# Tuning a minibinder against a Salmonella 3'-5' exonuclease

The target is a 3'-5' exonuclease from Salmonella enterica, or possibly one domain of it.

Target sequence: MTSSRVYLDTESTGLSPADDALLEIAITDDSGTPLLNTLICPPETFTAWPAAQAVHGITPAMVRDAPTLYALAPAIRAAVKDQDVIIYNAEFDAGFLGDLLAGAQSVQCWYAGLGPPRRRMVRVARRLVSAAP

Starting minibinder, 77 residues: MSMSKEEARELGERIMRVVNTGTFEERKEMLKELVKNPVFEDKRKGIEKVLEEFPDDDTAPKFLLMNLGKRALRLAQ

A model of the two together, with the target as the first chain:
């Protein structure tokens, strides 16, 4: 066994960690079992995100009763602790998570120059490109 | 529509580079290219909607490109 891995994906209100907030996080293990799969209630200043919603379909109503990122922090830290964390586009997602990833063994972009991709099942909470009806 | 795994990986990586390092105009131009690609036929209406409804807003094009890139990378598995 050469590594222990988790796969991590997020959705957000917008493009900037400084100005935007997370709305969803999914973390799955290397066998495809979900370790965390939840919507996130953003700070109350985020009342709408129409451009992001047009793509990911997450509405303000959907997140109203979800846990906050602060409430989720222990679960996120536990899921990534001592793991190689694989993210489709790590430059983007890592900016939102910051020190929540500090306990990870590594944080890697998908196909981060490691040669032929190692095929592992990647489970995310839902397809991120699903169009709203 | 089929695409080889190597073609899908290369497409996904190209899309992600444009997401991370491209300009707003480059991301819009890539969406205009991808709307014509048969591999994204089921996403064509969504791509067209983003280009029409958010002509001056980089948020939706960037999010959409990121999702299309993830899809291409998944096809490469």
């Amino acid at each position: 066994m050469t590594s222990s891995r988790v796969y991590l994906d997020t959705e957000s209100t917008g493009l900037s960690p400084a100005d935007d907030a997370l709305l969803e996080i999914a973390i799955t293990d290397d066998s495809g079992t979900p370790l965390l799969n939840t919507l996130i209630c953003p700070p109350e200043t985020f009342t709408a995100w129409p451009a992001a919603q047009a793509v990911h379909g997450i509405t303000p109503a959907m997140v109203r009763d979800a846990p906050t990122l602060y409430a989720l922090a222990p679960a996120i830290r536990a899921a990534v602790k001592d793991q190689d964390v694989i993210i489709y586009n790590a430059e983007f997602d890592a900016g939102f998570l910051g020190d929540l990833l500090a306990g990870a063994q590594s944080v890697q972009c998908w196909y981060a120059g490691l040669g032929p991709p190692r095929r592992r099942m990647v489970r995310v909470a839902r397809r991120l490109v699903s169009a709203a009806p | 529509m089929s695409m080889s795994k190597e073609e899908a990986r290369e497409l996904g990586e190209r899309i992600m580079r444009v997401v991370n390092t491209g300009t707003f105009e480059e991301r819009k131009e890539m969406l205009k290219e991808l709307v014509k690609n048969p591999v994204f036929e089921d996403k064509r209406k969504g791509i067209e909607k983003v280009l029409e409804e958010f002509p001056d807003d980089d948020t939706a094009p960037k999010f959409l490109l990121m999702n299309l890139g993830k899809r291409a990378l998944r096809l490469a598995q």

At one end of the site, the target presents Leu15 and a helical stretch running from Pro50 to His56. The acidic Asp9 and Glu11 lie between that patch and an aromatic group formed by Tyr88, Trp110 and Tyr111. The binder lays its fourth helix across these features, with its first helix alongside near target Asn89.

All structures and binding outcomes here are computer predictions, not measurements. Each variant is built on the working design, the best so far, and compared with it.

## The edges near target Asn89 and Trp110

N20K replaces binder Asn20, which hydrogen-bonds to target Asn89 and Glu91 from helix 1. The resulting sequence is predicted to bind far more loosely. No reliable pose emerges, so the lysine's contacts are unknown. A long, charged side chain may be unable to reproduce the short amide's hydrogen bonds. The starting sequence remains the working design.

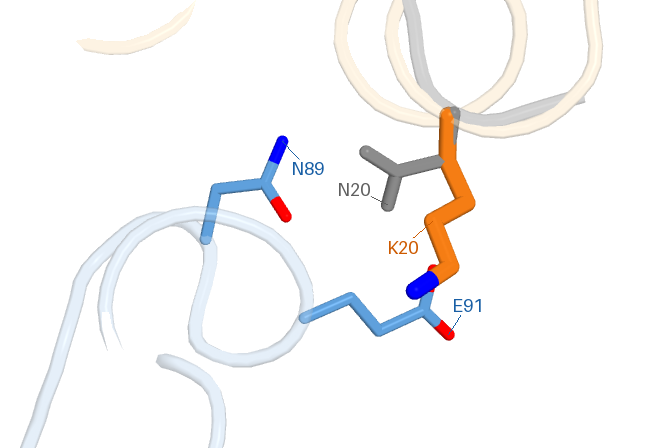
N20K overlaid on the earlier pose near target Asn89 and Glu91, with the old side chain gray, the new one orange and target residues blue. Throughout, dashed lines are the polar contacts of just the one model drawn; the text goes by what most predictions agree on, which may be fewer bonds.

A76L enlarges binder Ala76, which sits at the end of helix 4 with no consistent target contact. Taken alone, this variant is predicted to bind less tightly than the working design. The leucine reaches target Trp110, but the binder shifts: its Thr59 and Ala60 leave target Ala51, and its Arg74 leaves Tyr88. The new contact seems to cost packing elsewhere, and Ala76 stays.

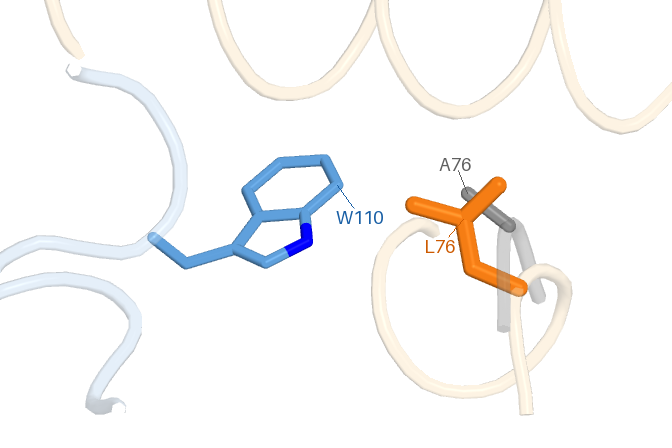
A76L beside target Trp110, with the old binder superimposed on the new pose.

## The body of helix 4

F63M, L64M and N67Y arrive together. Binder Phe63 lies against the target's Ser12 to Leu15 stretch, Ala52, Val55 and Phe92. Binder Leu64 rests on Val55, and Asn67 only grazes Glu11 and Val55. The predicted result is a gain in binding, and all three changes enter the working design.

Met63 retains target Gly14, Leu15, Ala52 and Val55, while Met64 and Tyr67 both pack against Val55. The pose shifts, letting binder Lys43 hydrogen-bond to the Val55 backbone, Lys49 reach Ala54 and Met66 reach Asn89, though binder Thr59 and Ala60 draw away from Ala51. Better enclosure of the hydrophobic Val55 may be responsible, but this variant cannot divide the credit among the changes.

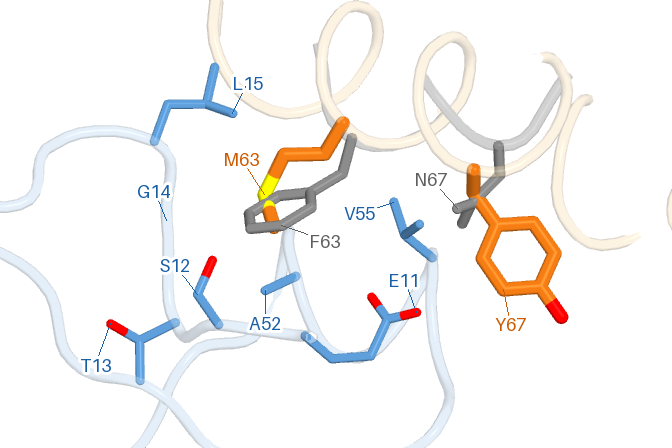
F63M and N67Y among target Glu11 to Leu15, Ala52 and Val55.

L73F alters binder Leu73, which lies against target Tyr88 and Trp110. The change is expected to favor complex formation and is carried forward. Phenylalanine keeps both partners, and its broad, flat ring probably suits these aromatic neighbors better. The predicted gain comes even though binder Asn20 loses hydrogen bonds to target Asn89 and Tyr111, and Met66 leaves Asn89.

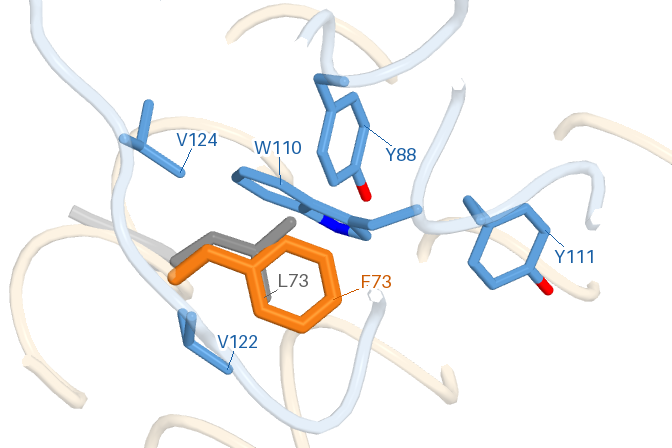
L73F with target Tyr88, Trp110, Tyr111, Val122 and Val124.

## Beside target Tyr111 and Tyr88

R17N shortens binder Arg17, a helix 1 residue that just brushes target Tyr111. Predicted binding holds at about the same level. The asparagine has no persistent target contact, suggesting that the arginine's glancing touch contributes little. The working design keeps Arg17.

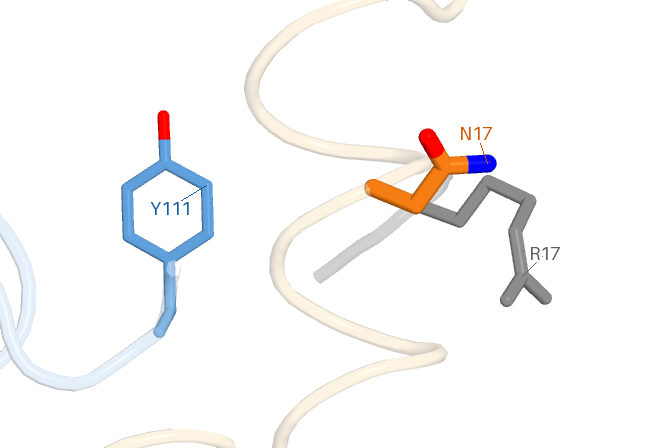
R17N near target Tyr111.

G69A adds a methyl group to binder Gly69, which sits in helix 4 at the fringe of target Tyr88. This sequence is predicted to bind with essentially unchanged tightness. The alanine forms no lasting contact, although binder Met66 picks up target Leu15. Alanine generally suits helices better than glycine, but no advantage appears here, and Gly69 stays.

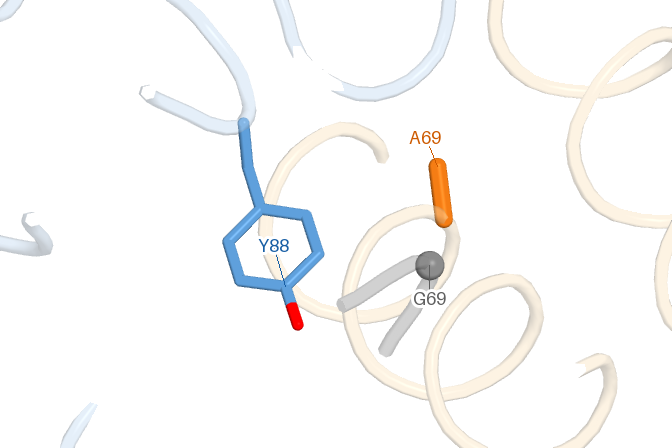
G69A near target Tyr88.

## Facing target Leu15 and Ala51

M63E puts an acid in place of binder Met63, which nestles among target Gly14, Leu15, Ala52 and Val55. This variant is expected to bind less tightly than the working design. Glutamate still touches Leu15 and Ala52 but gives up Gly14 and Val55. Burying a carboxylate against a mostly nonpolar surface is probably costly, and the methionine is retained.

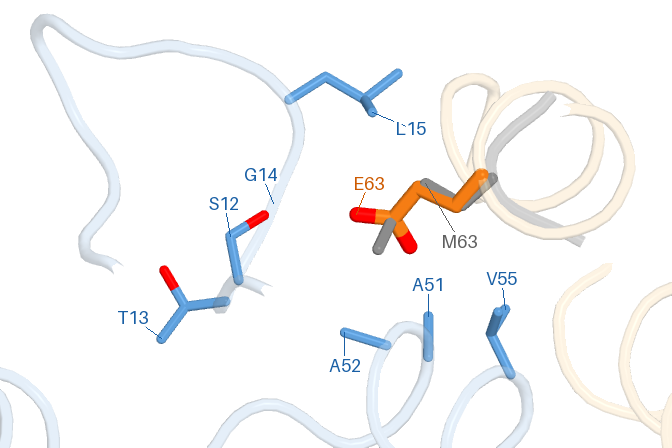
M63E beside target Ser12 to Leu15, Ala51, Ala52 and Val55.

A60Y enlarges binder Ala60, which has only faint contact with target Ala51 and Val55. The prediction is a large loss of binding, and the change is dropped. Tyrosine packs against Ala51, but binder Phe54 leaves target Pro50, and binder Lys70 loses both its packing and its salt bridge with Asp9. The ring may act as a wedge, disturbing contacts well along the helix.

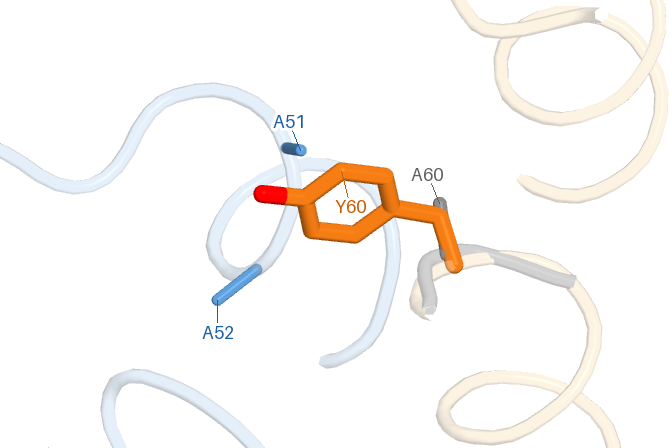
A60Y next to target Ala51 and Ala52.

## Across the target's tyrosines and hydrophobic patch

M16W replaces binder Met16, which reaches from helix 1 to target Tyr88 and Tyr111. As modelled, the change leaves complex formation about where it was. Tryptophan packs against Tyr88 and makes hydrogen bonds to it involving backbone atoms, while binder Asn20 regains its bond to Asn89. Losing the packing on Tyr111 may offset these additions. Met16 stays.

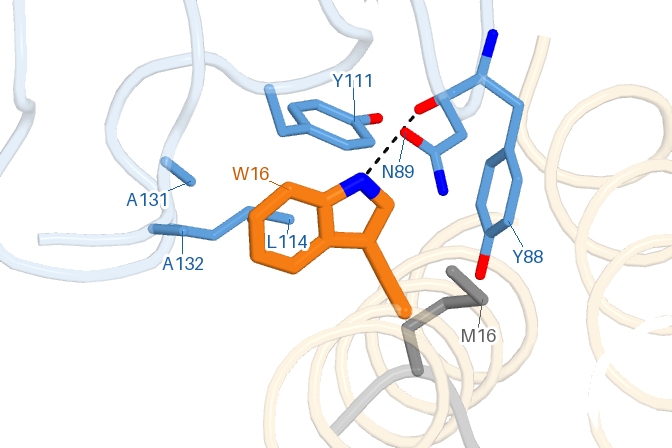
M16W among target Tyr88, Asn89, Tyr111, Leu114, Ala131 and Ala132.

A60L returns to binder Ala60 and its light touch on target Ala51 and Val55. Predicted binding worsens sharply, so the alanine remains. Leucine packs against Ala51 and binder Met66 reaches Asn89, but the salt bridge from binder Lys70 to target Asp9 again disappears. With aromatic and aliphatic replacements faring alike, the likely problem is bulk.

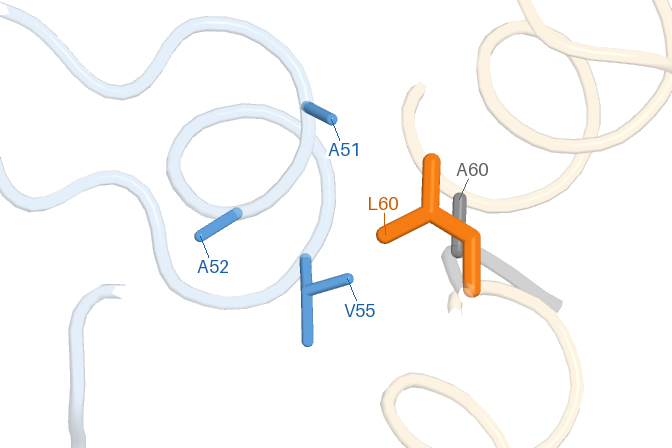
A60L next to target Ala51, Ala52 and Val55.

M63F restores the original phenylalanine where binder Met63 contacts target Gly14, Leu15, Ala52 and Val55. This sequence is predicted to bind more loosely, and Met63 is kept. The ring holds the same partners and adds His56, so the contacts alone do not explain the loss. A flexible methionine may fit better than a rigid ring, at least with Met64, Tyr67 and Phe73 present.

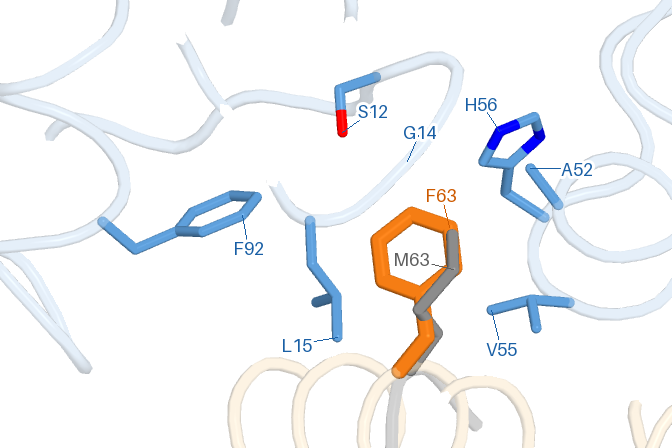
M63F among target Ser12, Gly14, Leu15, Ala52, Val55, His56 and Phe92.

E13Y changes binder Glu13, a helix 1 residue that skims target Tyr111. On its own, the variant is expected to bind about as tightly as the working design. The tyrosine packs against Tyr111, and binder Met66 gains Asn89. This aromatic contact may be too peripheral to matter much, and Glu13 stays.

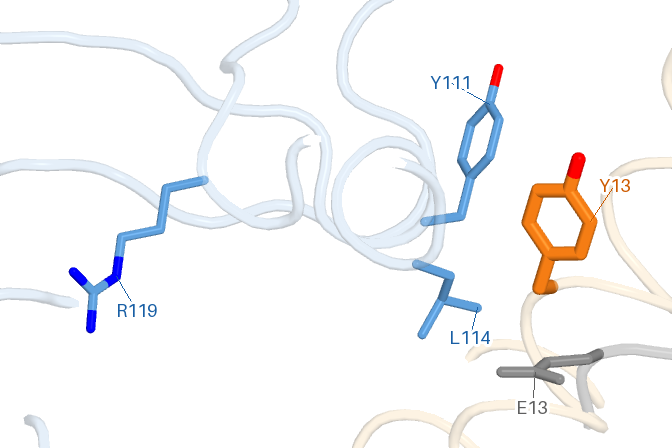
E13Y near target Tyr111, Leu114 and Arg119.

T59A trims binder Thr59, which rests on target Leu15 at the start of helix 4. The computed result is a gain in binding, and Ala59 joins the working design. Alanine keeps the Leu15 contact, while binder Glu13 now packs against target Trp110 and Met66 against Asn89. Removing the branched, polar side chain may let the binder settle more comfortably against the nonpolar leucine.

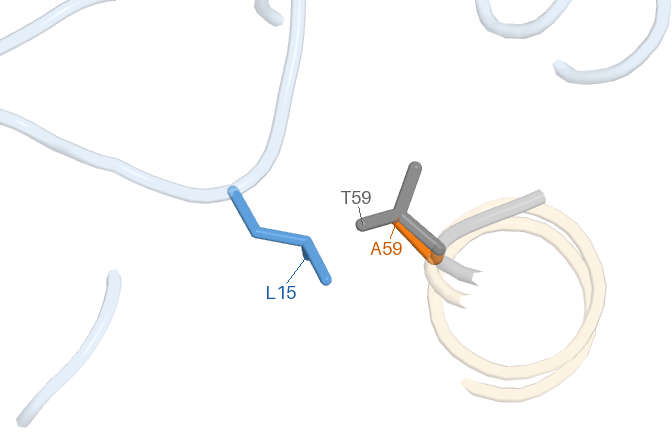
T59A against target Leu15.

## Helix 3 beside target Ala54 and Val55

K43R exchanges one basic residue for another at binder Lys43, which hydrogen-bonds to the backbone of target Val55. The change has little predicted effect on complex formation. Arginine bonds to the backbone of both Ala54 and Val55, and binder Glu13 gains packing on Tyr111. Either side chain seems an adequate donor here, and Lys43 is retained.

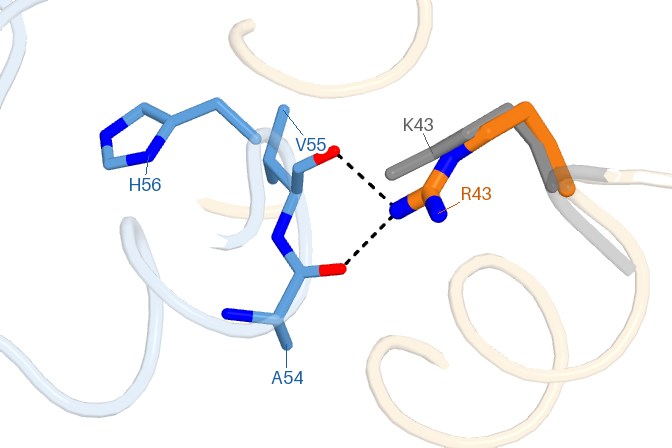
K43R beside target Ala54, Val55 and His56.

G46A modifies binder Gly46, which lies just within reach of target Ala54. Predicted binding holds steady. The alanine only grazes Ala54 and Val55, so its methyl group probably buries too little surface to help. Gly46 stays.

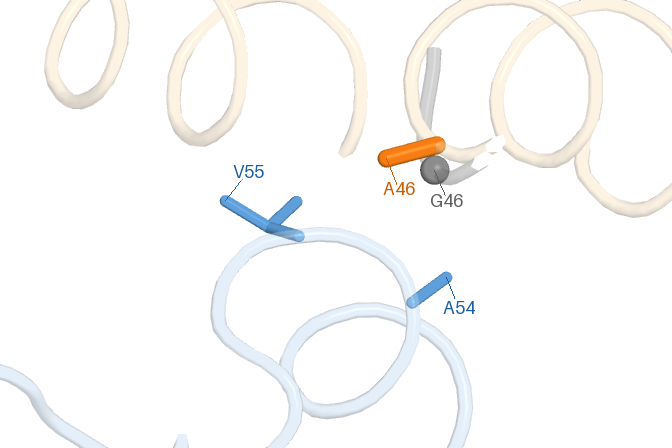
G46A near target Ala54 and Val55.

## The binder's C-terminal region

Q77T replaces the binder's terminal Gln77, which now makes only a passing contact with target Tyr7. The sequence is predicted to bind about as tightly as before. Threonine packs against Trp110, but a contact from a presumably mobile chain end may be worth little. The change is not adopted.

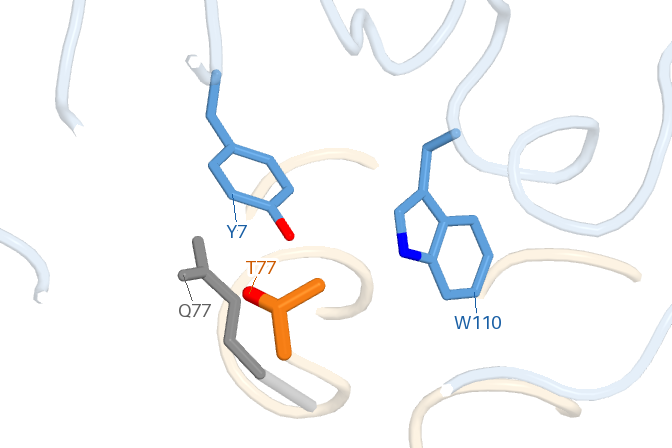
Q77T near target Tyr7 and Trp110.

M66R, F73H and A76I are made together in helix 4. Binder Met66 lies against target Asn89 and Phe92, Phe73 against Tyr7, Ile86, Tyr88 and Trp110, and Ala76 at the edge of Trp110. This variant is predicted to bind less tightly than the working design, and it is set aside.

Arg66 keeps only Phe92, His73 keeps Tyr88 and Trp110, and Ile76 packs against Trp110. Binder Gly69 gains a backbone hydrogen bond to Tyr88 as Gly12 loses one, and binder Arg9 and Glu13 leave Trp110. More polar residues at 66 and 73 could weaken packing, and bulk at 76 could displace helix 1, but no single change can be blamed.

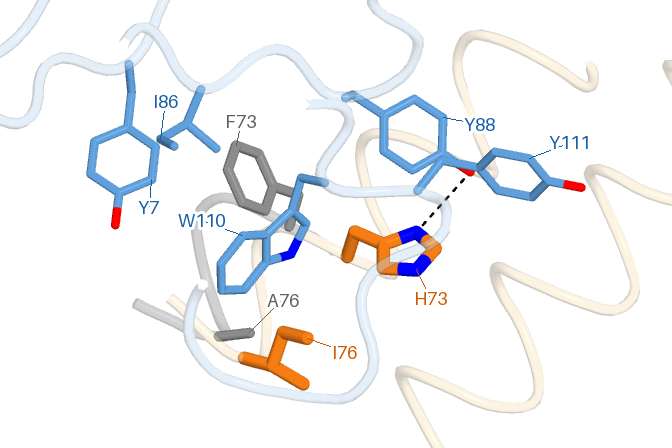
F73H and A76I among target Tyr7, Ile86, Tyr88, Trp110 and Tyr111.

## What the target wants from a binder

The best design overall carries T59A, F63M, L64M, N67Y and L73F. It is predicted to bind far better than the starting sequence, and its interface is modelled with confidence.

Final sequence: MSMSKEEARELGERIMRVVNTGTFEERKEMLKELVKNPVFEDKRKGIEKVLEEFPDDDAAPKMMLMYLGKRAFRLAQ

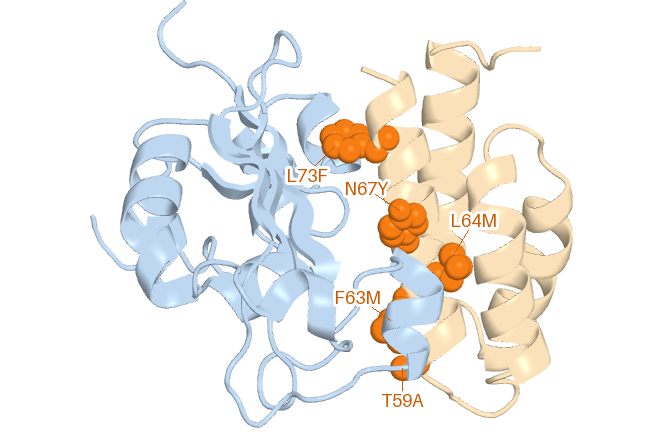
The final complex, with the target pale blue, the binder pale orange and side chains that differ from the start as orange spheres.

The predictions favor an interface carried by helix 4, with side chains sized to their surroundings. Facing target Leu15 and Ala51, they favor alanine at binder positions 59 and 60. Position 63 does best with flexible, nonpolar methionine. Binder Met64 and Tyr67 complete the cover over target Val55, though their separate contributions are untested. Position 73 favors phenylalanine against target Tyr7, Ile86, Tyr88 and Trp110.

Between these patches, binder Met66 covers target Asn89 and Phe92, and basic residues meet the target's acids. In the final model, binder Lys70 pairs with Glu11 and bonds to the Thr10 backbone, while Arg74 pairs with Asp9. On the flanks, either methionine or tryptophan serves at binder position 16 against target Tyr88, and either lysine or arginine at 43 against the Val55 backbone.

The predictions argue most strongly against bulk at binder position 60 and, in the starting design, lysine at 20. They also disfavor glutamate or a return to phenylalanine at 63, and leucine at 76. The changes tried at 13, 17, 46, 69 and 77 make little difference, so an added contact at the rim is not enough by itself to improve predicted binding.